# Nanobody designs against a Pseudoalteromonas XRE family transcriptional regulator

The target was an XRE family transcriptional regulator from Pseudoalteromonas.

Target sequence: MKSEDFRSFLNKYRLSKQQAMHIFGFKKTTYHKYTSPKYEEEMSNSVSIICECLDHMGKGKAKRYLELKLSTHRDKSVRKLLT

Starting nanobody, numbered sequentially along the chain: QVQLVESGGGLVQAGGSLRLSCAVSGRTASDYDMGWFRQAPGKEREFVAGISRTGGTTYVADSAKGRFTISRDNAKNSVYLQMDSLKPEDTALYYCAALFNADPDDGPEEEYYDYWGQGTQVTVSS

In silico complex, binder last:
Amino acid sequence: MKSEDFRSFLNKYRLSKQQAMHIFGFKKTTYHKYTSPKYEEEMSNSVSIICECLDHMGKGKAKRYLELKLSTHRDKSVRKLLT
Amino acid sequence: QVQLVESGGGLVQAGGSLRLSCAVSGRTASDYDMGWFRQAPGKEREFVAGISRTGGTTYVADSAKGRFTISRDNAKNSVYLQMDSLKPEDTALYYCAALFNADPDDGPEEEYYDYWGQGTQVTVSS
């Protein structure tokens, strides 16, 4: 998985920066690195597997799982996916 | 991928107004926070104004507060900078820039912007 694929994944599920950082455990600098078009390396294997598993679930189930993972975020605005 | 084209620059008298436009190529404009930056001769590029991908949050640098307004029309894939009460010190090359899916406080951080336009010249005569 390359940065283009990761950006497409974030757009598919409408994940914000803060949501992506929470789900994947990224610091701000890692998030910007992995979403940059200048980053040409493969993403970490764990990131690739997470994205692939969610895509395999189908969109409805994946959204429910993502909201479950987001429910632990301290900021209420981060806990819900955009519809 | 994302292409940005600025327009609306020109020569204007002090106290005048200009409206800059930034045309975003592609249907993904709503995935990007947008910013305007400027670079005067002999100076470093500086942040002018930013707008969130939904248009719900805007920022304006202190040097431009009360005079400049940023807006966007996602249906037209365009971002605008309305510049009023222009001063000679506003003379610069103005750049539109795009930042993928970020936070409001990332707007001034030039190093995070992935896409840049070629710039449009604004010249304010005294």

All structures and binding effects described here were computed, and none has been tested by experiment.

1. The first design was R53W/N101R. Arg53 in CDR2 had no steady target contact, while Asn101 in CDR3 hydrogen-bonded to the target's Tyr31 and Leu15 backbone. The calculation favored the pair, which became the parent sequence. Trp53 packed against target Ser16 and Leu82, and Arg101 kept backbone-mediated bonds to Leu15 and Tyr31 while adding packing and a hydrogen bond with Asn11. Either larger side chain may have helped by covering more target surface.

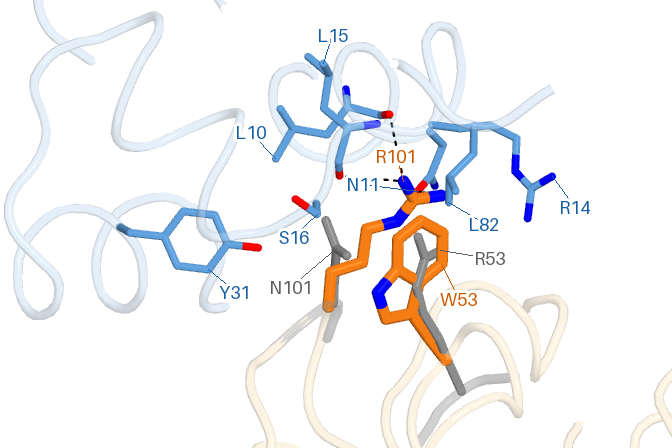
R53W/N101R near target Asn11, Leu15, Ser16, Tyr31 and Leu82, with old side chains gray, new ones orange and target residues blue. Dashes in these pictures mark polar contacts in a single prediction; the text follows the consensus of the predictions, so the two can differ.

2. D106G/D114F replaced two CDR3 aspartates. Asp106 formed salt bridges with target Lys17 and Lys28, and Asp114 hydrogen-bonded to Ser36 and lay against Pro37. This design was strongly disfavored, and no reliable binding pose emerged. Losing the charge that paired with the lysines was a plausible cause, though neither change was tested alone.

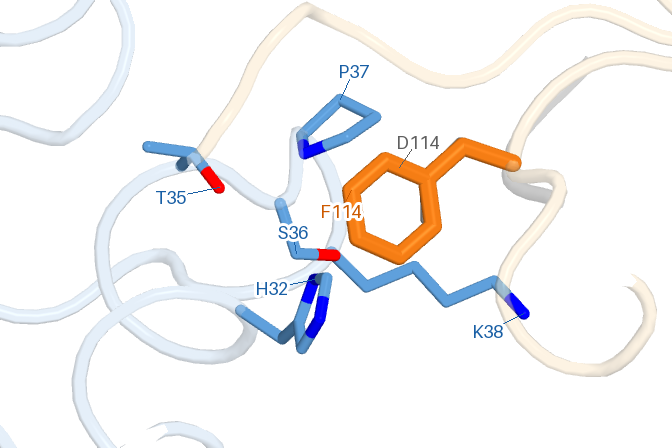
D114F, overlaid on the parent's pose, near target Ser36, Pro37 and Lys38.

3. D31A/D106W removed the hydrogen bond from Asp31, in CDR1, to target Asn11, along with the Asp106 salt bridges. The calculation went heavily against it and could not place the nanobody with confidence. Tryptophan offers the lysines bulk but no negative charge, although the alanine may also have contributed.

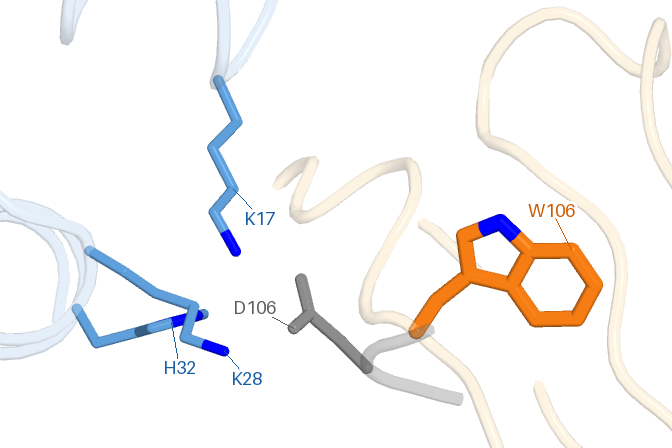
D106W beside target Lys17, Lys28 and His32.

4. R101Q/Y112N altered two CDR3 residues: Arg101, which engaged target Asn11, Leu15 and Tyr31, and Tyr112, which rested on Lys28 and His32. The result was strongly disfavored, with an uncertain pose. Both replacements were smaller and may have fallen short of those partners.

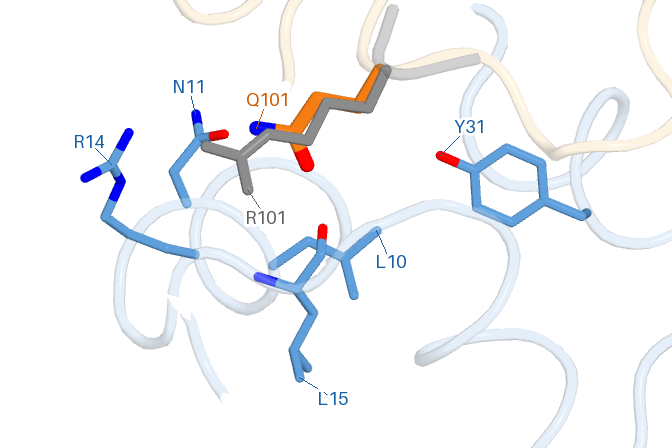
R101Q, overlaid on the parent's pose, near target Asn11, Leu15 and Tyr31.

5. D106Y changed only the aspartate that paired with target Lys17 and Lys28. It was disfavored by the calculation, and no dependable pose was found. This single change suggested that a neutral ring, even one bearing a hydroxyl, could not substitute for the carboxylate.

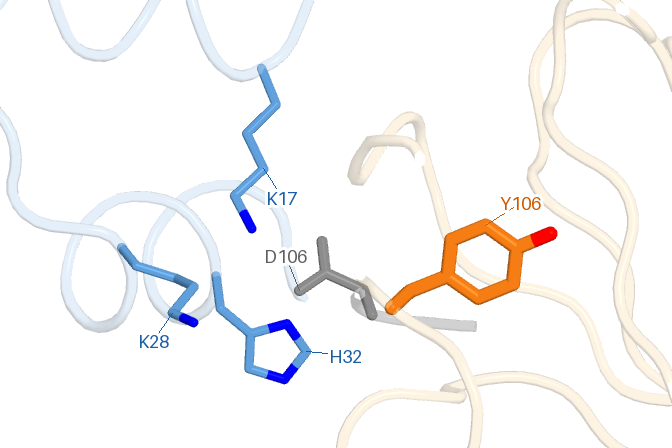
D106Y with target Lys17, Lys28 and His32.

6. D114H put histidine in place of the aspartate that touched target Ser36 and Pro37. The calculation was essentially indifferent, and the parent sequence stayed. His114 packed against both residues without the hydrogen bond to Ser36, so this target loop did not appear to require an acidic partner.

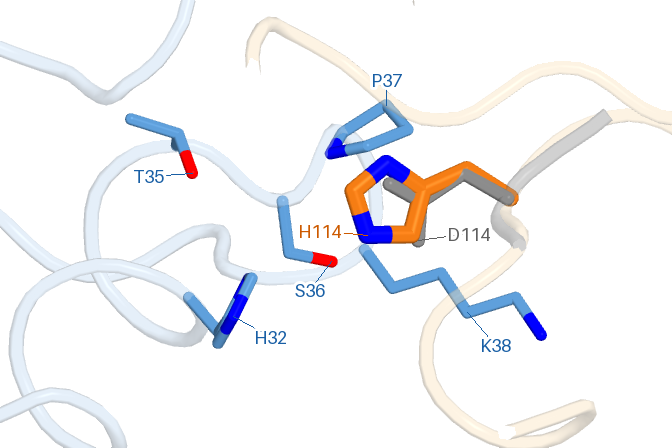
D114H alongside target Ser36, Pro37 and Lys38.

7. D31S/F100V shortened Asp31, the partner of target Asn11, and Phe100, which sat in CDR3 against Arg7, Leu10, Asn11 and Thr35. The pair was sharply disfavored and gave no trustworthy pose. Valine probably could not fill the space the ring occupied among these helical residues, but the serine's effect could not be separated.

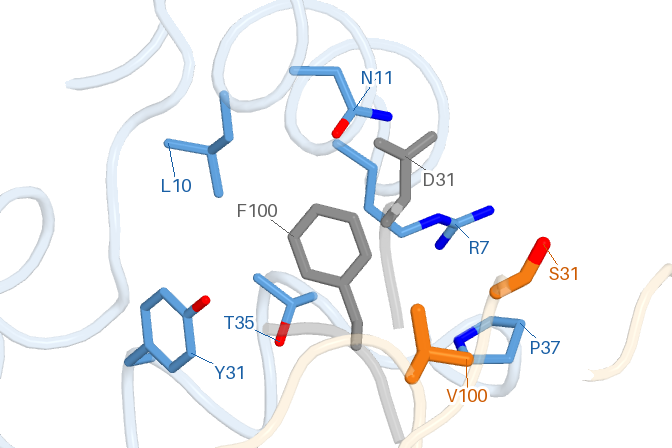
D31S/F100V near target Arg7, Leu10, Asn11 and Thr35.

8. Y115N replaced the tyrosine at the end of CDR3 that lay against target Pro37. The calculation disfavored the change and left the pose unresolved. Aromatic rings stack well on proline, and a small amide likely offered too little surface.

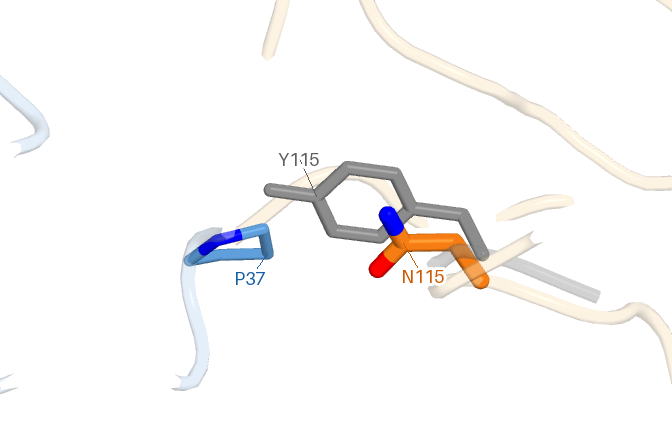
Y115N next to target Pro37.

9. R101A trimmed the arginine that contacted target Asn11, Leu15 and Tyr31 to a methyl group. It was disfavored by a wide margin, and no convincing complex was predicted. Alanine could still supply the backbone bond to target Tyr31, so the arginine's reach and hydrogen-bond donors were probably what mattered.

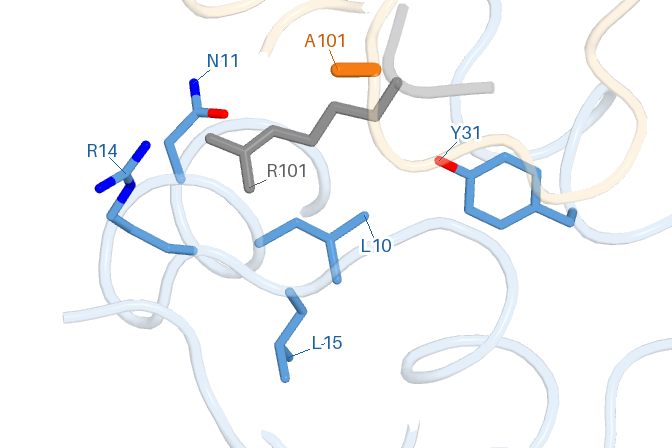
R101A, overlaid on the parent's pose, near target Asn11, Leu15 and Tyr31.

10. M34V changed a CDR1 methionine with no steady target contact. This design was favored and became the parent sequence. Val34 made no lasting contact either, while Trp53 lost its packing on target Ser16, Phe100 its packing on Asn11, and Arg101 its hydrogen bond to Asn11. The contacts did not explain the gain; position 34 usually faces the nanobody core and may have influenced how the loops sat.

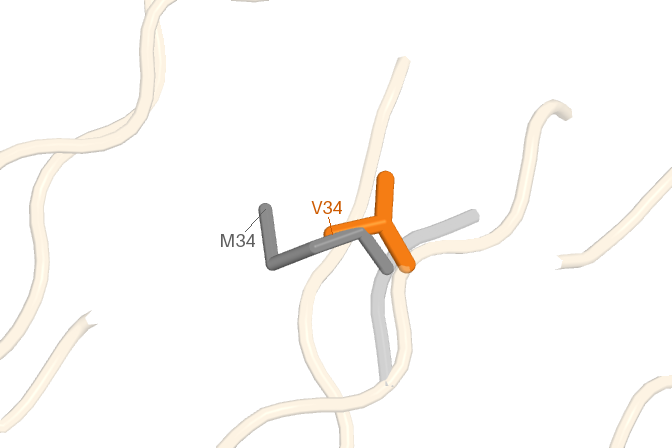
M34V, with no target residue near enough to be drawn.

11. Y115F removed just the hydroxyl from the ring resting on target Pro37. The calculation disfavored it. Phe115 still packed on the proline, and Arg101 even regained its contacts with target Asn11, so the interface gave no clear reason. Together with Y115N, this suggested that both ring and hydroxyl were useful.

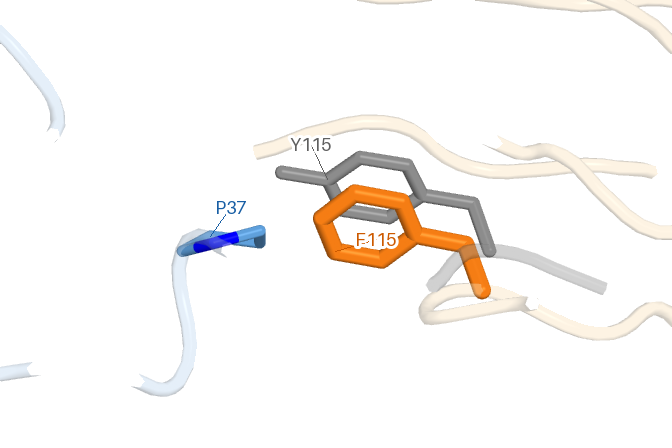
Y115F next to target Pro37.

12. W53Y/D114Q changed Trp53, which by then packed on target Arg14 and Leu82, and Asp114, which touched Pro37. The combination was disfavored. Tyr53 only grazed target Ser16, whereas Gln114 packed on Ser36 and Pro37 and made a backbone-mediated hydrogen bond with Lys38. Leu99 also gained packing on target His32, and Arg101 bonded to Asn11. Losing the broad tryptophan surface may have outweighed these additions, though neither change was isolated.

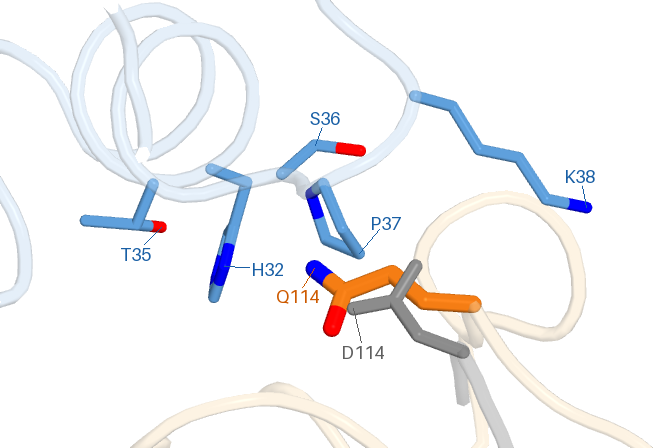
D114Q alongside target Ser36, Pro37 and Lys38.

13. L99F/D106N enlarged Leu99, a CDR3 residue that brushed target His32, and neutralized Asp106, which now hydrogen-bonded to His32 as well as pairing with the lysines. The calculation strongly disfavored the design and settled on no firm pose. Asparagine keeps roughly the shape of aspartate, which again pointed to charge, but crowding by Phe99 was also possible.

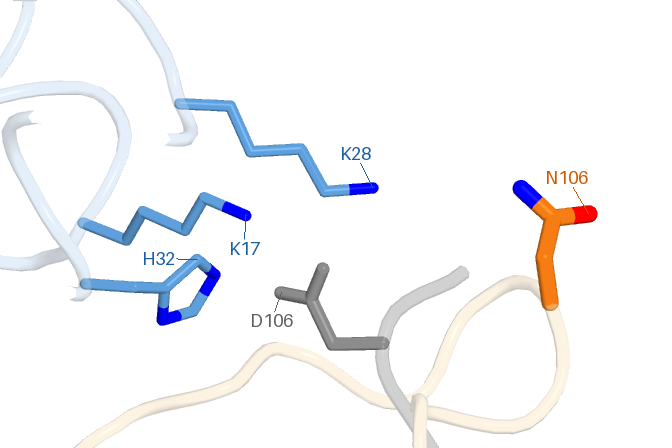
D106N, overlaid on the parent's pose, near target Lys17, Lys28 and His32.

14. R101N/E109N restored the starting asparagine at 101 and changed a CDR3 glutamate with no steady target contact. In the parent sequence, Arg101 bonded to the backbone of target Leu10 and Leu15 and, through its own backbone, to Tyr31. The design was heavily disfavored, its pose uncertain. That fitted a need for arginine's length, although an indirect role for Glu109 could not be excluded.

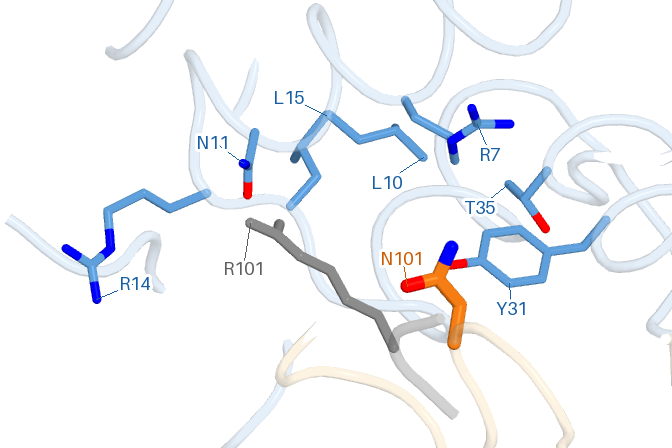
R101N near target Leu10, Asn11, Leu15 and Tyr31.

15. D106Y was tried again, now with Val34 present and Asp106 contacting target Lys17, Lys28 and His32. This time it was strongly disfavored, again without a reliable pose. The lysines appeared to need their acidic partner in this background too.

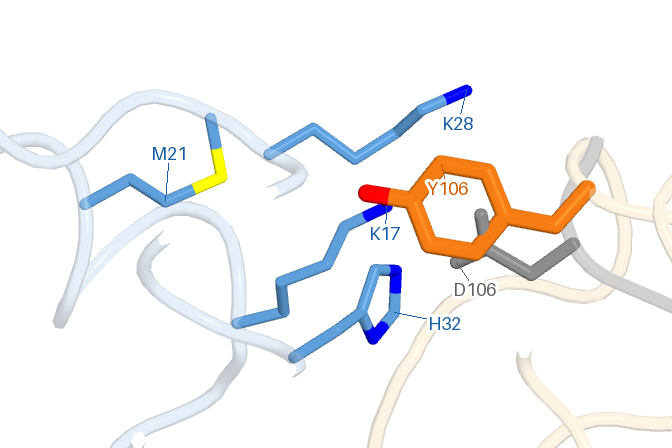
D106Y with target Lys17, Met21, Lys28 and His32.

16. D31Y/D114Y replaced Asp31, which packed against and hydrogen-bonded to target Asn11, and Asp114, which touched Pro37. The calculation favored this design, and it became the parent sequence. The nanobody's Tyr31 lay along target Arg7, Ser8 and Asn11 and hydrogen-bonded to Ser8, while Tyr114 covered Ser36, Pro37 and Lys38. Phe100 gained packing on the target's Tyr31 and Arg101 re-engaged Asn11, though Asp106 lost its bond to His32. Broader coverage by the rings was a likely benefit, but neither could be credited alone.

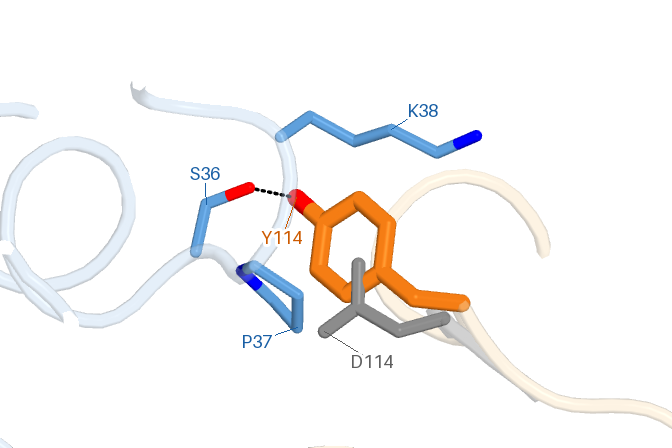
D114Y alongside target Ser36, Pro37 and Lys38.

17. Y112N, this time alone, replaced the ring that rested on target Lys28 and His32. It was disfavored by a large margin. Asn112 made no steady target contact, and Asp106 lost its salt bridge with Lys28. Besides providing packing, the tyrosine may have held that lysine in position.

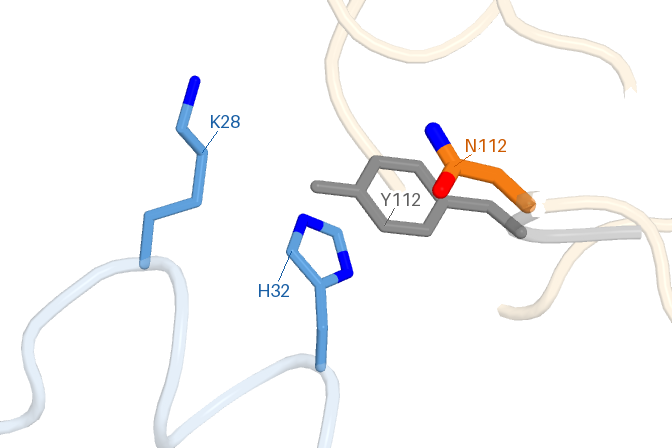
Y112N near target Lys28 and His32.

18. D106M put a flexible, nonpolar side chain in place of the aspartate paired with target Lys17 and Lys28. The calculation strongly disfavored it. Met106 found no lasting partner, and the nanobody shifted: its Tyr31 lost packing on target Arg7, Ser8 and Asn11, while Gln1, Arg27 and Thr28 picked up contacts with target Glu4, Asp5 and Ser8, respectively. The salt bridges seemed to help fix the whole binding orientation.

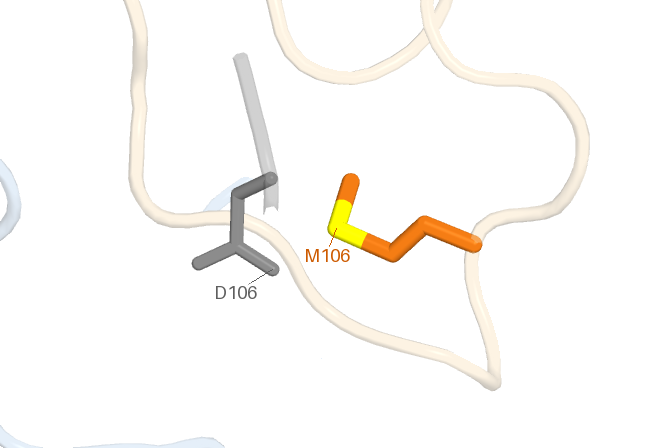
D106M, with the parent overlaid on the variant's pose and no target residue near enough to be drawn.

Design 16 was the best overall, carrying D31Y/M34V/R53W/N101R/D114Y. The calculation favored it greatly over the starting nanobody and predicted its interface with confidence.

Final sequence: QVQLVESGGGLVQAGGSLRLSCAVSGRTASYYDVGWFRQAPGKEREFVAGISWTGGTTYVADSAKGRFTISRDNAKNSVYLQMDSLKPEDTALYYCAALFRADPDDGPEEEYYYYWGQGTQVTVSS

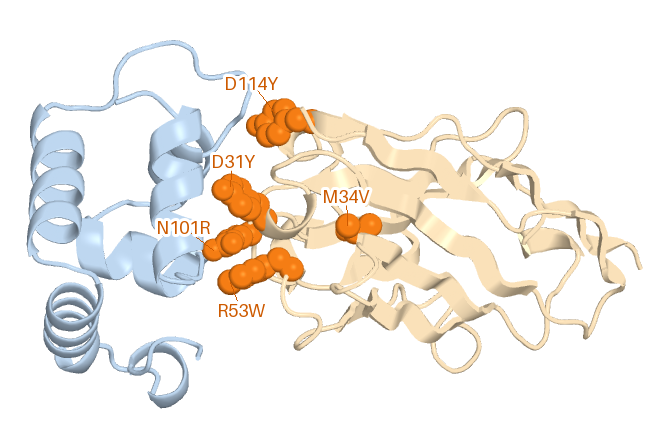
The final complex, with the target pale blue, the nanobody pale orange and side chains that differ from the start as orange spheres.

The predictions favored a binder anchored by CDR3. They called for aspartate at 106 to meet target Lys17 and Lys28, with Tyr112 packed on Lys28 and His32, and for a long hydrogen-bond donor, arginine, at 101 to reach Asn11 and the backbone of Leu10 and Leu15. Tyr115 was preferred against Pro37. The Phe100 ring against target Arg7, Leu10, Tyr31 and Thr35 also looked important, though it was changed only in a pair. Contacts from Asp103 to target Lys17 and Gln18, Arg27 to Glu4 and Tyr32 to Arg7 appeared in the final model but were never probed.

Around that anchor, the favored designs carried large aromatics, each introduced with a second change: tryptophan at 53 against target Arg14 and Leu82, tyrosine at 31 along the Arg7 to Asn11 helix, and tyrosine at 114 over the Ser36 to Lys38 loop. Valine was preferred at 34 without touching the target. The calculation argued against removing the charge at 106, shortening Arg101, shrinking the rings at 112 or 115 and probably 100, or dropping the Tyr115 hydroxyl.